Mutating a minibinder against a Klebsiella pneumoniae epimerase

Target, a nucleoside-diphosphate-sugar epimerase: MDVRVVRLPQVHDTVRQGLLTCYIERAVANGAVALRGEGSNRWSAAHVDDVARLYVSALLQGAAGERYHAVAEEGIALRDIAAVIAHGLNLPLTHLDDSQVDAWFGWFAPFTALDLRASSAWTRERLQWQPVGPGLLEDLQNMDYHKVTLSQ

Starting binder, 64 residues: SVEDYDPTLNVDPLEYDEENEKYYPKVTLIITNKSTGEKKTIKGDGPFDLDDDVLLYFEFKIKN

Modelled complex:
């Protein structure tokens, strides 16, 4: 059986956010956008339409056993992500001590400290794939935050 | 060719299974053949855990 893998980063547009939907929901529930530490850990990202095109390229031009990284931006600091979300939600930005993290984030807690950087250099060359969509922070600035929380 | 297809990807919030400590991506890809209008739906394959890099991934199987 021919199996090909597309690995996804934080996938975004102005309506939906992958992992960051969970982060936003915790901020709304607690009344603040929270960081653990300085928020210097970095997340990779890609616009949903760029990822969609990568899937088609992998299907038509890929090979069995290959793993593709759907990454447009290799690392955006979580503190920068949090700042844009805090502005969009009109909520304060706060810092948690270690004892508060699990209660604040629940099952999402590990993601808040992970360094989720990734490179797509091989994928771009292998599949002739070039992302062209907006960046993560631009989409977060243009998002309707009420719709994200209403999806529950 | 790639240009013959119009893909639409939908990524919904990640789902967590507390009992098995596994994460389920909520990824749906719809590929439309521009010439015929035929649609193919592919859903993300999971679950995964945090032992590896936290990149969600989507597997699809290719038949001859």
């Amino acid at each position: 059986m021919d199996v090909r893998v597309v690995r996804l980063p934080q996938v975004h547009d102005t309506v939906r956010q992958g992992l960051l939907t969970c982060y936003i929901e915790r901020a709304v529930a607690n009344g603040a956008v929270a960081l653990r530490g300085e928020g210097s850990n970095r997340w990779s990202a890609a616009h949903v339409d760029d990822v969609a095109r990568l899937y088609v390229s992998a299907l038509l031009q890929g090979a069995a056993g290959e793993r593709y990284h759907a990454v447009a931006e290799e690392g955006i600091a979580l503190r920068d992500i949090a700042a844009v979300i805090a502005h969009g939600l009109n909520l304060p930005l706060t810092h948690l001590d270690d004892s508060q993290v699990d209660a604040w984030f629940g099952w999402f807690a590990p993601f808040t400290a992970l360094d989720l950087r990734a490179s797509s250099a091989w994928t771009r060359e292998r599949l002739q794939w070039q992302p062209v969509g907006p960046g993560l922070l631009e989409d977060l600035q243009n998002m309707d935050y009420h719709k994200v929380t209403l999806s529950q | 060719s790639v240009e013959d297809y119009d893909p639409t990807l939908n990524v919904d919030p990640l789902e967590y299974d507390e009992e098995n400590e596994k994460y389920y991506p909520k990824v749906t890809l719809i590929i439309t053949n521009k010439s015929t209008g035929e649609k193919k739906t592919i859903k993300g394959d999971g679950p995964f855990d945090l032992d590896d890099d936290v990149l969600l991934y989507f597997e699809f199987k290719i038949k001859n």

The site includes a hydrophobic helix face (target V48, V51, A52, Y55, V56, L59 and L60), a strand mixing nonpolar side chains with arginines (target V3 to L8), and an aromatic patch (target W107 and F111). All structures and binding effects here are computed, not measured.

Mutations are always in the binder, and target residues are labelled as such. Each mutant is made from the incumbent, the best design so far, and compared with it. Its mutations carry forward only if it comes out ahead.

1. Q: Binder Y57 rests against target V5 and R7. What does Y57->R do? A: It is predicted to be neutral. The arginine finds no lasting partner on the target, which suggests that the tyrosine's packing contributes little.

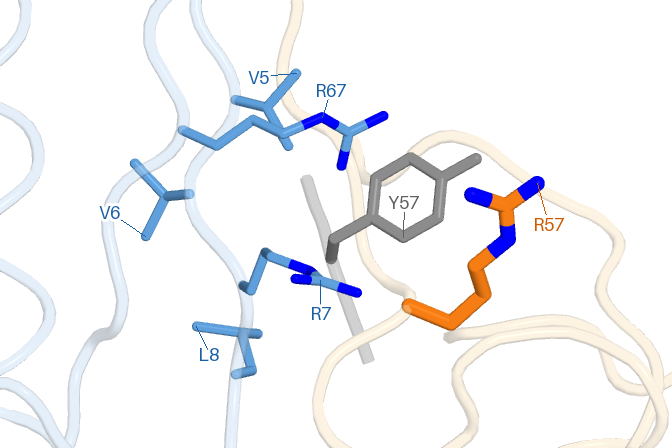
Y57->R near target V5, R7 and R67, with the old side chain gray, the new one orange and target residues blue. In every panel, a dashed line is a polar contact in that particular model; the text goes by what most predictions agree on, which may be fewer bonds.

2. Q: How does Y57->F fare, removing just the hydroxyl from the ring beside target V5 and R7? A: Predicted binding is about the same. F57 gives up that packing and forms a backbone hydrogen bond with target L8, an interaction that needs no particular side chain.

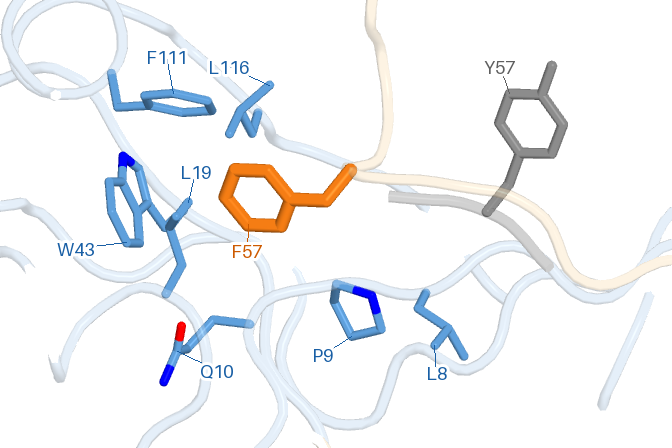
Y57->F near target L8, F111 and L116, with the old binder overlaid on the new pose.

3. Q: Binder L9 sits among target V48, V51, A52 and Y55, while I62 meets target R4 and L59. What follows from L9->Q + I62->R? A: The mutant comes out far behind in the prediction. It cannot be placed reliably on the target. A polar amide in a hydrophobic patch and a positive charge near target R4 are both plausible causes.

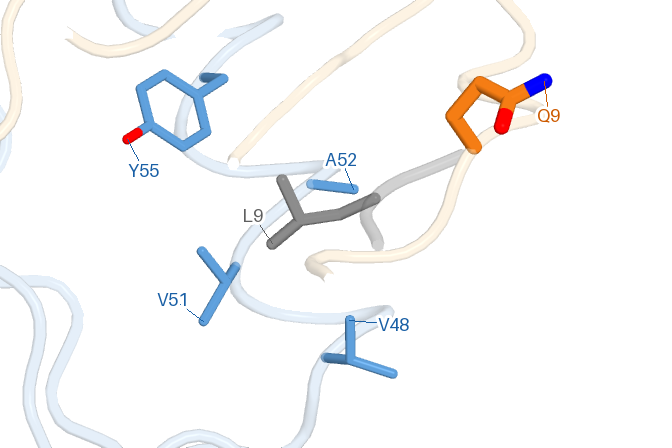
L9->Q with target V48, V51, A52 and Y55.

4. Q: Binder K61 touches target M1. What is the effect of the charge reversal K61->E? A: The prediction is essentially unchanged. E61 still touches target M1, while binder L56 gains target L19 and binder F60 gains target V6. Charge seems unimportant here.

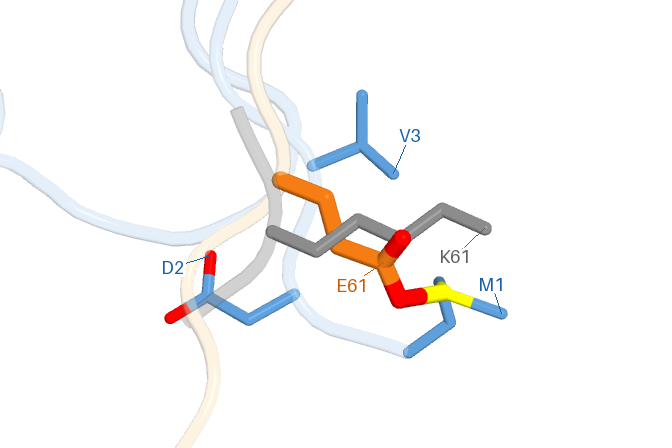
K61->E beside target M1, D2 and V3.

5. Q: Binder L55 leans on target R7, and Y57 on target V5 and R7. What about L55->D + Y57->F? A: The pair is predicted to be neutral. D55 only grazes target R7, L116 and R117, while F57 moves onto target F111 and L116. Binder L50 and L56 add packing, perhaps offsetting the lost leucine.

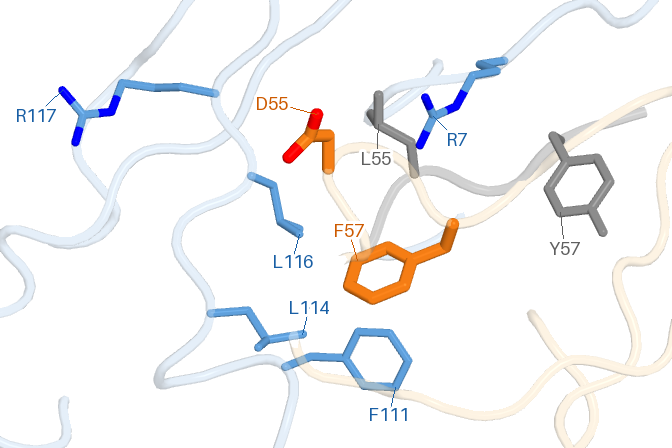
L55->D + Y57->F near target R7, F111 and L116, with the old binder overlaid on the new pose.

6. Q: Binder D12 forms a salt bridge with target R16, and F60 lies against target R4, Y55 and L59. How does D12->Q + F60->L compare? A: It comes out level in the prediction. Q12 merely brushes target R16. L60 keeps target Y55 and makes a backbone hydrogen bond with target V6. Other contacts come and go, so the changes may balance.

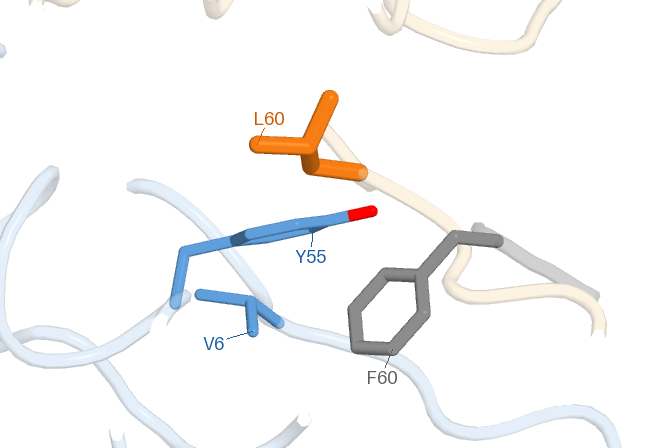
F60->L with target V6 and Y55, the old binder overlaid on the new pose.

7. Q: Binder V11 touches the target's own V11, and binder F60 meets target R4, Y55 and L59. What does V11->I + F60->E do? A: It is predicted to bind about as well as the incumbent. I11 keeps its partner, while E60 retains only target L59. A new backbone hydrogen bond from binder L14 to target G18 may compensate for the missing ring.

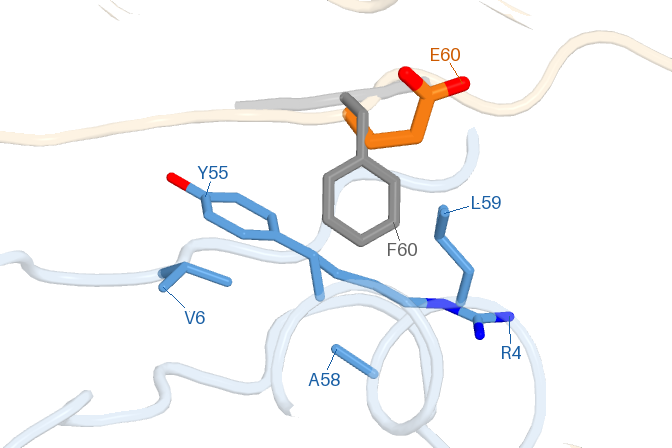
F60->E among target R4, Y55 and L59.

8. Q: Binder P25 has no stable target contact, and Y57 rests on target V5 and R7. What comes of P25->M + Y57->N? A: This mutant is predicted to bind better and becomes the incumbent. M25 reaches target G18, and N57 keeps the tyrosine's partners while hydrogen bonding to target R7. Binder L14 gains a backbone hydrogen bond with target G18 and contact with target F108. Methionine's reach and an amide that accepts a bond from arginine could both help, but neither is tested alone.

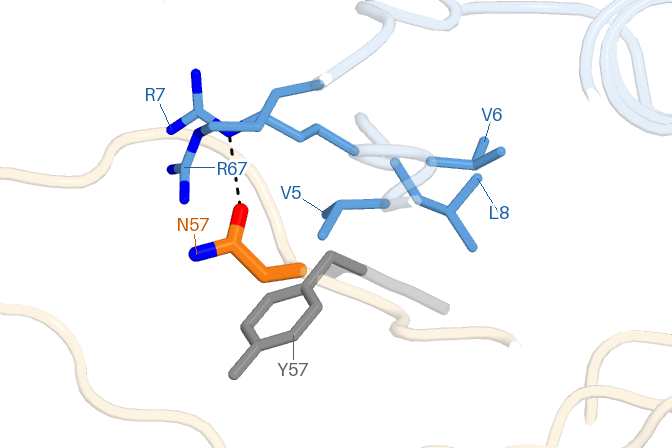
Y57->N beside target V5, R7 and R67.

9. Q: Binder V11 contacts target V11, and binder E59 contacts target V3. How does V11->W + E59->W fare? A: The pair is predicted to be deleterious. W11 spreads over target V11, R16, Q17, G18 and V48, and W59 shifts to target V5 and R7. However, binder D12 loses its salt bridge, and V54 and L55 lose packing. The bulky rings may gain their contacts by disturbing the fit elsewhere.

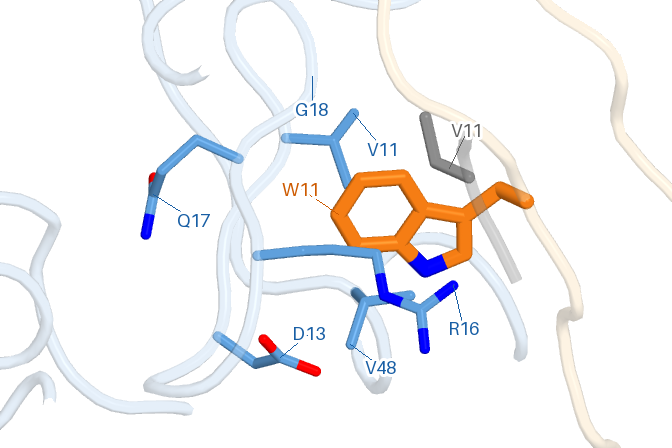
V11->W among target V11, R16, Q17, G18 and V48.

10. Q: Binder G46 lies in a strand, with no persistent target contact. What does G46->A do? A: It comes out ahead in the prediction and is carried forward. A46 only skims target L8, but binder M25 now meets that residue, and binder F48 meets target F111, while a few other contacts lapse. The benefit may be indirect, with alanine restricting the backbone or settling nearby side chains.

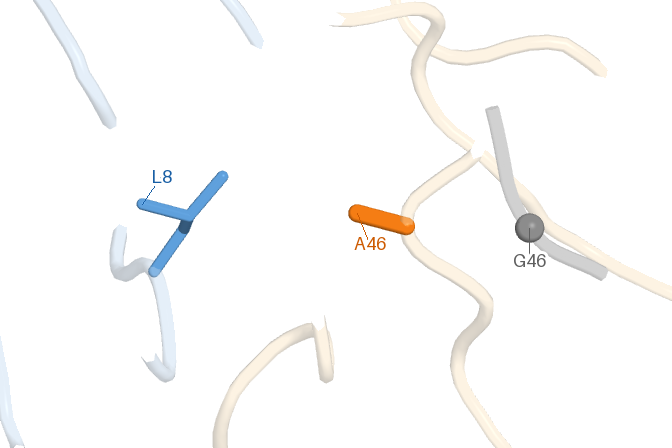
G46->A next to target L8.

11. Q: Binder L9 nestles among target V48, V51, A52 and Y55, and I62 lies along target D2, R4 and L59. What happens with L9->W + I62->F? A: The mutant is predicted to bind worse. Both positions keep their partners, and W9 adds target L8, V11 and a hydrogen bond to the target V48 backbone. The contacts do not explain the loss, though crowding is possible.

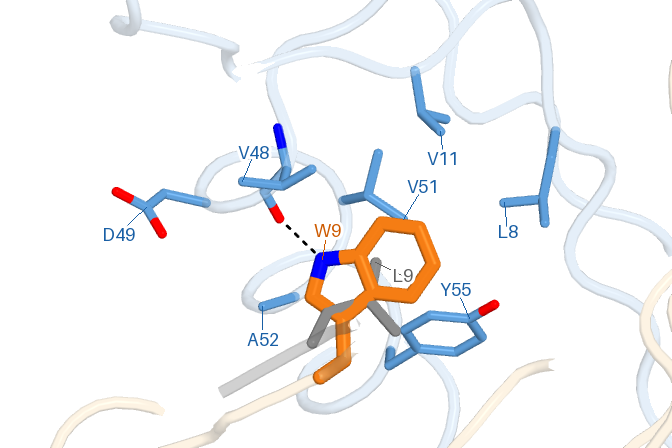
L9->W among target L8, V11, V48, V51, A52 and Y55.

12. Q: Binder V2 touches target V56 and L60, and I62 touches target D2, R4 and L59. Where does V2->H + I62->H land? A: Level with the incumbent in the prediction. H2 leaves target V56 and hydrogen bonds to target S57 and Q61. H62 keeps its neighbours and adds hydrogen bonds to them. Such bonds may only repay the cost of displacing water.

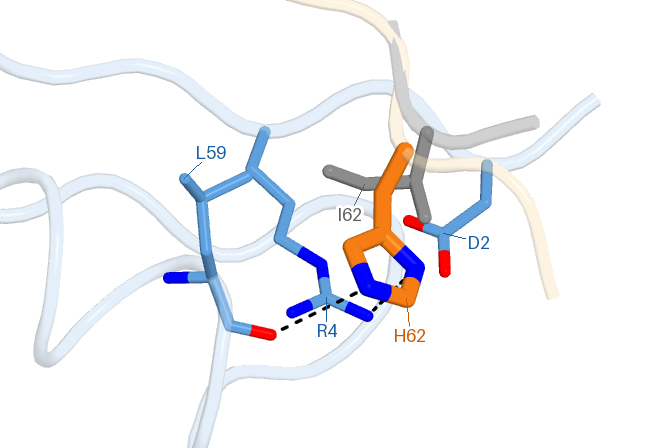
I62->H with target D2, R4 and L59.

13. Q: In the incumbent, D12 only brushes target G18, and I42 only brushes target L59. What is the effect of D12->G + I42->W? A: The pair is predicted to be beneficial, and both mutations are kept. W42 now rests against target L59 and binder F60 gains target A58, while G12 remains marginal. The larger side chain plausibly fills a hydrophobic gap, and glycine may relax its loop, but their contributions cannot be separated.

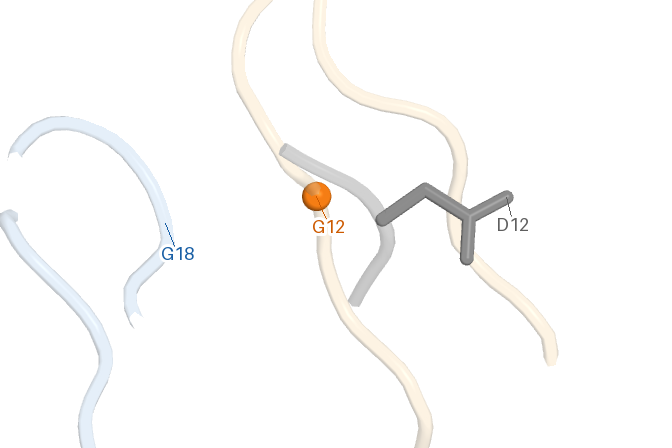
D12->G near target G18.

14. Q: Binder V2 sits on target V56, and V54 on target L116. How does V2->F + V54->A compare? A: It comes out behind in the prediction. F2 trades target V56 for target L60 and Q61, A54 still touches target L116, and binder F60 loses target V6. Either the displaced packing at position 2 or the smaller hydrophobic surface at 54 could be responsible.

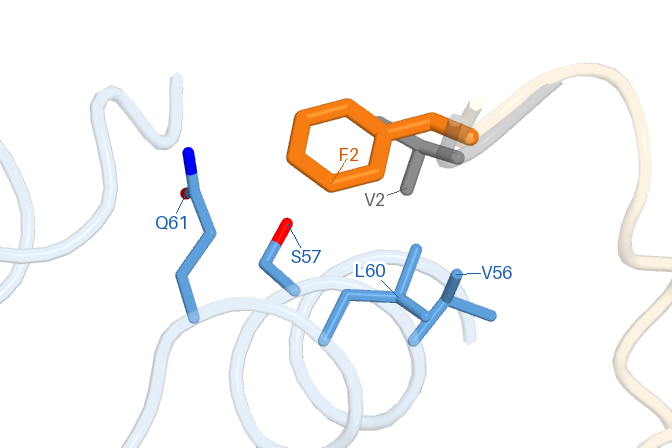
V2->F beside target V56, S57, L60 and Q61.

15. Q: Binder E59 lies against target V3. What does E59->R do? A: This charge reversal is predicted to be neutral. R59 keeps the contact, although binder N57 loses its hydrogen bond to target R67. Either side chain's hydrocarbon stem can probably cover the valine.

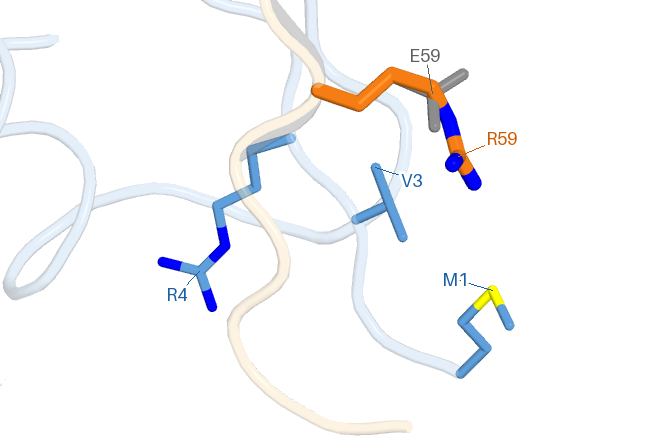
E59->R near target M1, V3 and R4.

16. Q: Binder L9 covers target V48, V51, A52 and Y55, while E15 grazes target W107. What follows from L9->N + E15->A? A: The mutant is predicted to bind worse. N9 hydrogen bonds to the target V48 backbone but packs only against target A52 and Y55, and A15 stays peripheral. Binder D53 also loses its salt bridge to target R7. Reduced hydrophobic cover at position 9 is the likelier cause, in keeping with mutant 3.

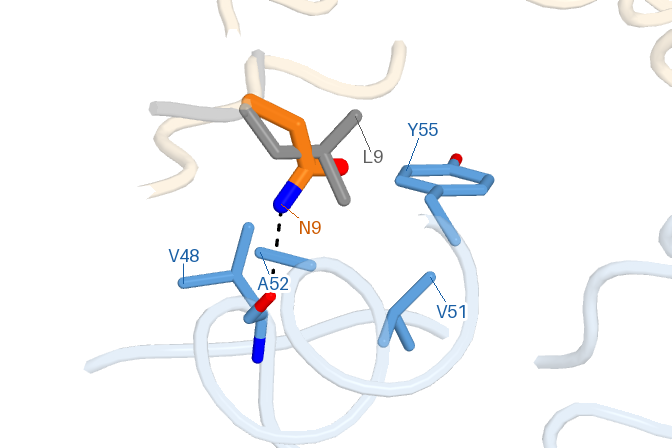
L9->N with target V48, V51, A52 and Y55.

17. Q: Binder A46 skims target L8, and L55 is now surrounded by target R7, L8, P9, H69, V71 and A118. What about A46->G + L55->F? A: The pair is predicted to be strongly deleterious. G46 has no lasting contact, and F55 retains only target L8 and P9. Binder M25 and F48 lose the contacts gained in mutant 10. Undoing that mutation probably costs something, and the ring may also fit poorly in leucine's place.

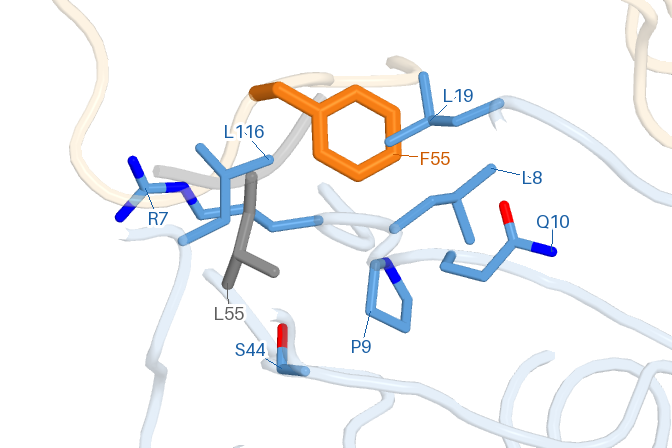
L55->F near target R7, L8, P9 and L116.

18. Q: Binder L55 occupies that same pocket, and N57 hydrogen bonds to target R7 and R67. How does L55->I + N57->L fare? A: In the prediction it comes out behind. I55 keeps only target R7 and H69, while L57 touches target R7 without the hydrogen bonds. Isoleucine's earlier branching may suit the pocket less well, and leucine offers the arginines no acceptor.

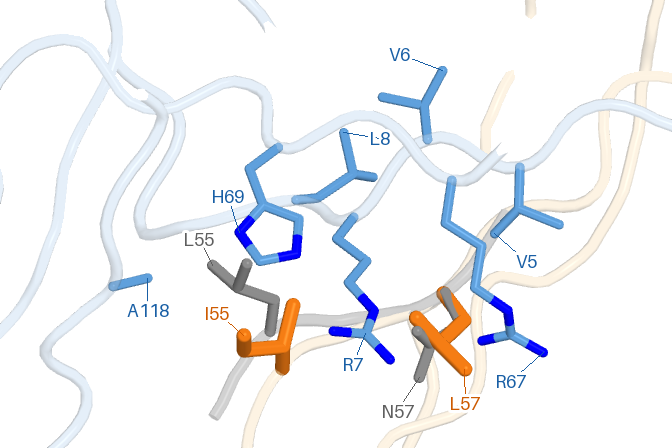
L55->I + N57->L among target R7, L8, R67, H69 and A118.

The best design overall is mutant 13, which carries P25->M + Y57->N + G46->A + D12->G + I42->W and is predicted to bind far better than the starting binder.

Final sequence: SVEDYDPTLNVGPLEYDEENEKYYMKVTLIITNKSTGEKKTWKGDAPFDLDDDVLLNFEFKIKN

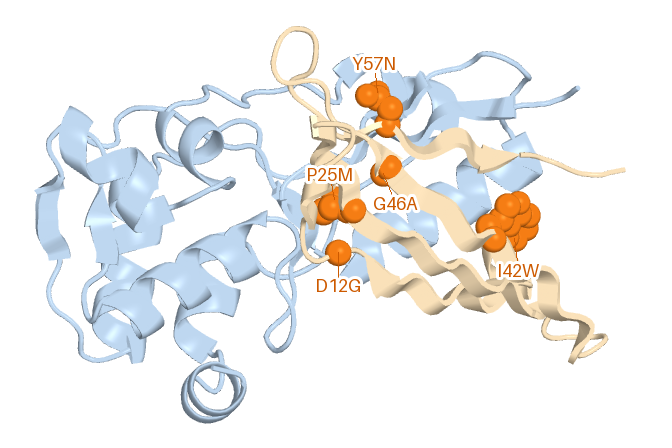
The final complex, with the target pale blue, the binder pale orange and side chains that differ from the start as orange spheres.

What does this target want from a binder? The predictions favor a paired strand flanked by closely fitted hydrophobic side chains. In the final model, binder L56, F58, F60 and I62 make backbone hydrogen bonds with target L8, V6, R4 and D2. Binder V2, Y5, P7, L9 and W42 cover the helix face, while L14, Y16, Y23 and F48 cover the aromatic patch.

Leucine is favored at binder position 9, and at 55 once it is seated by target H69 and V71. The predictions also favor a small hydrogen bond acceptor at 57, facing target R7 and R67, along with methionine at 25, tryptophan at 42, glycine at 12 and alanine at 46. Only the alanine's benefit is shown in isolation. Positions 59 and 61 tolerate either charge, and position 60 tolerates substitution in the starting design.

The changes to avoid, judging from paired mutations, are polar or oversized residues at 9, reshaping the seated L55, and large aromatic rings where a smaller residue already meets the target. Extra contacts alone do not ensure better predicted binding.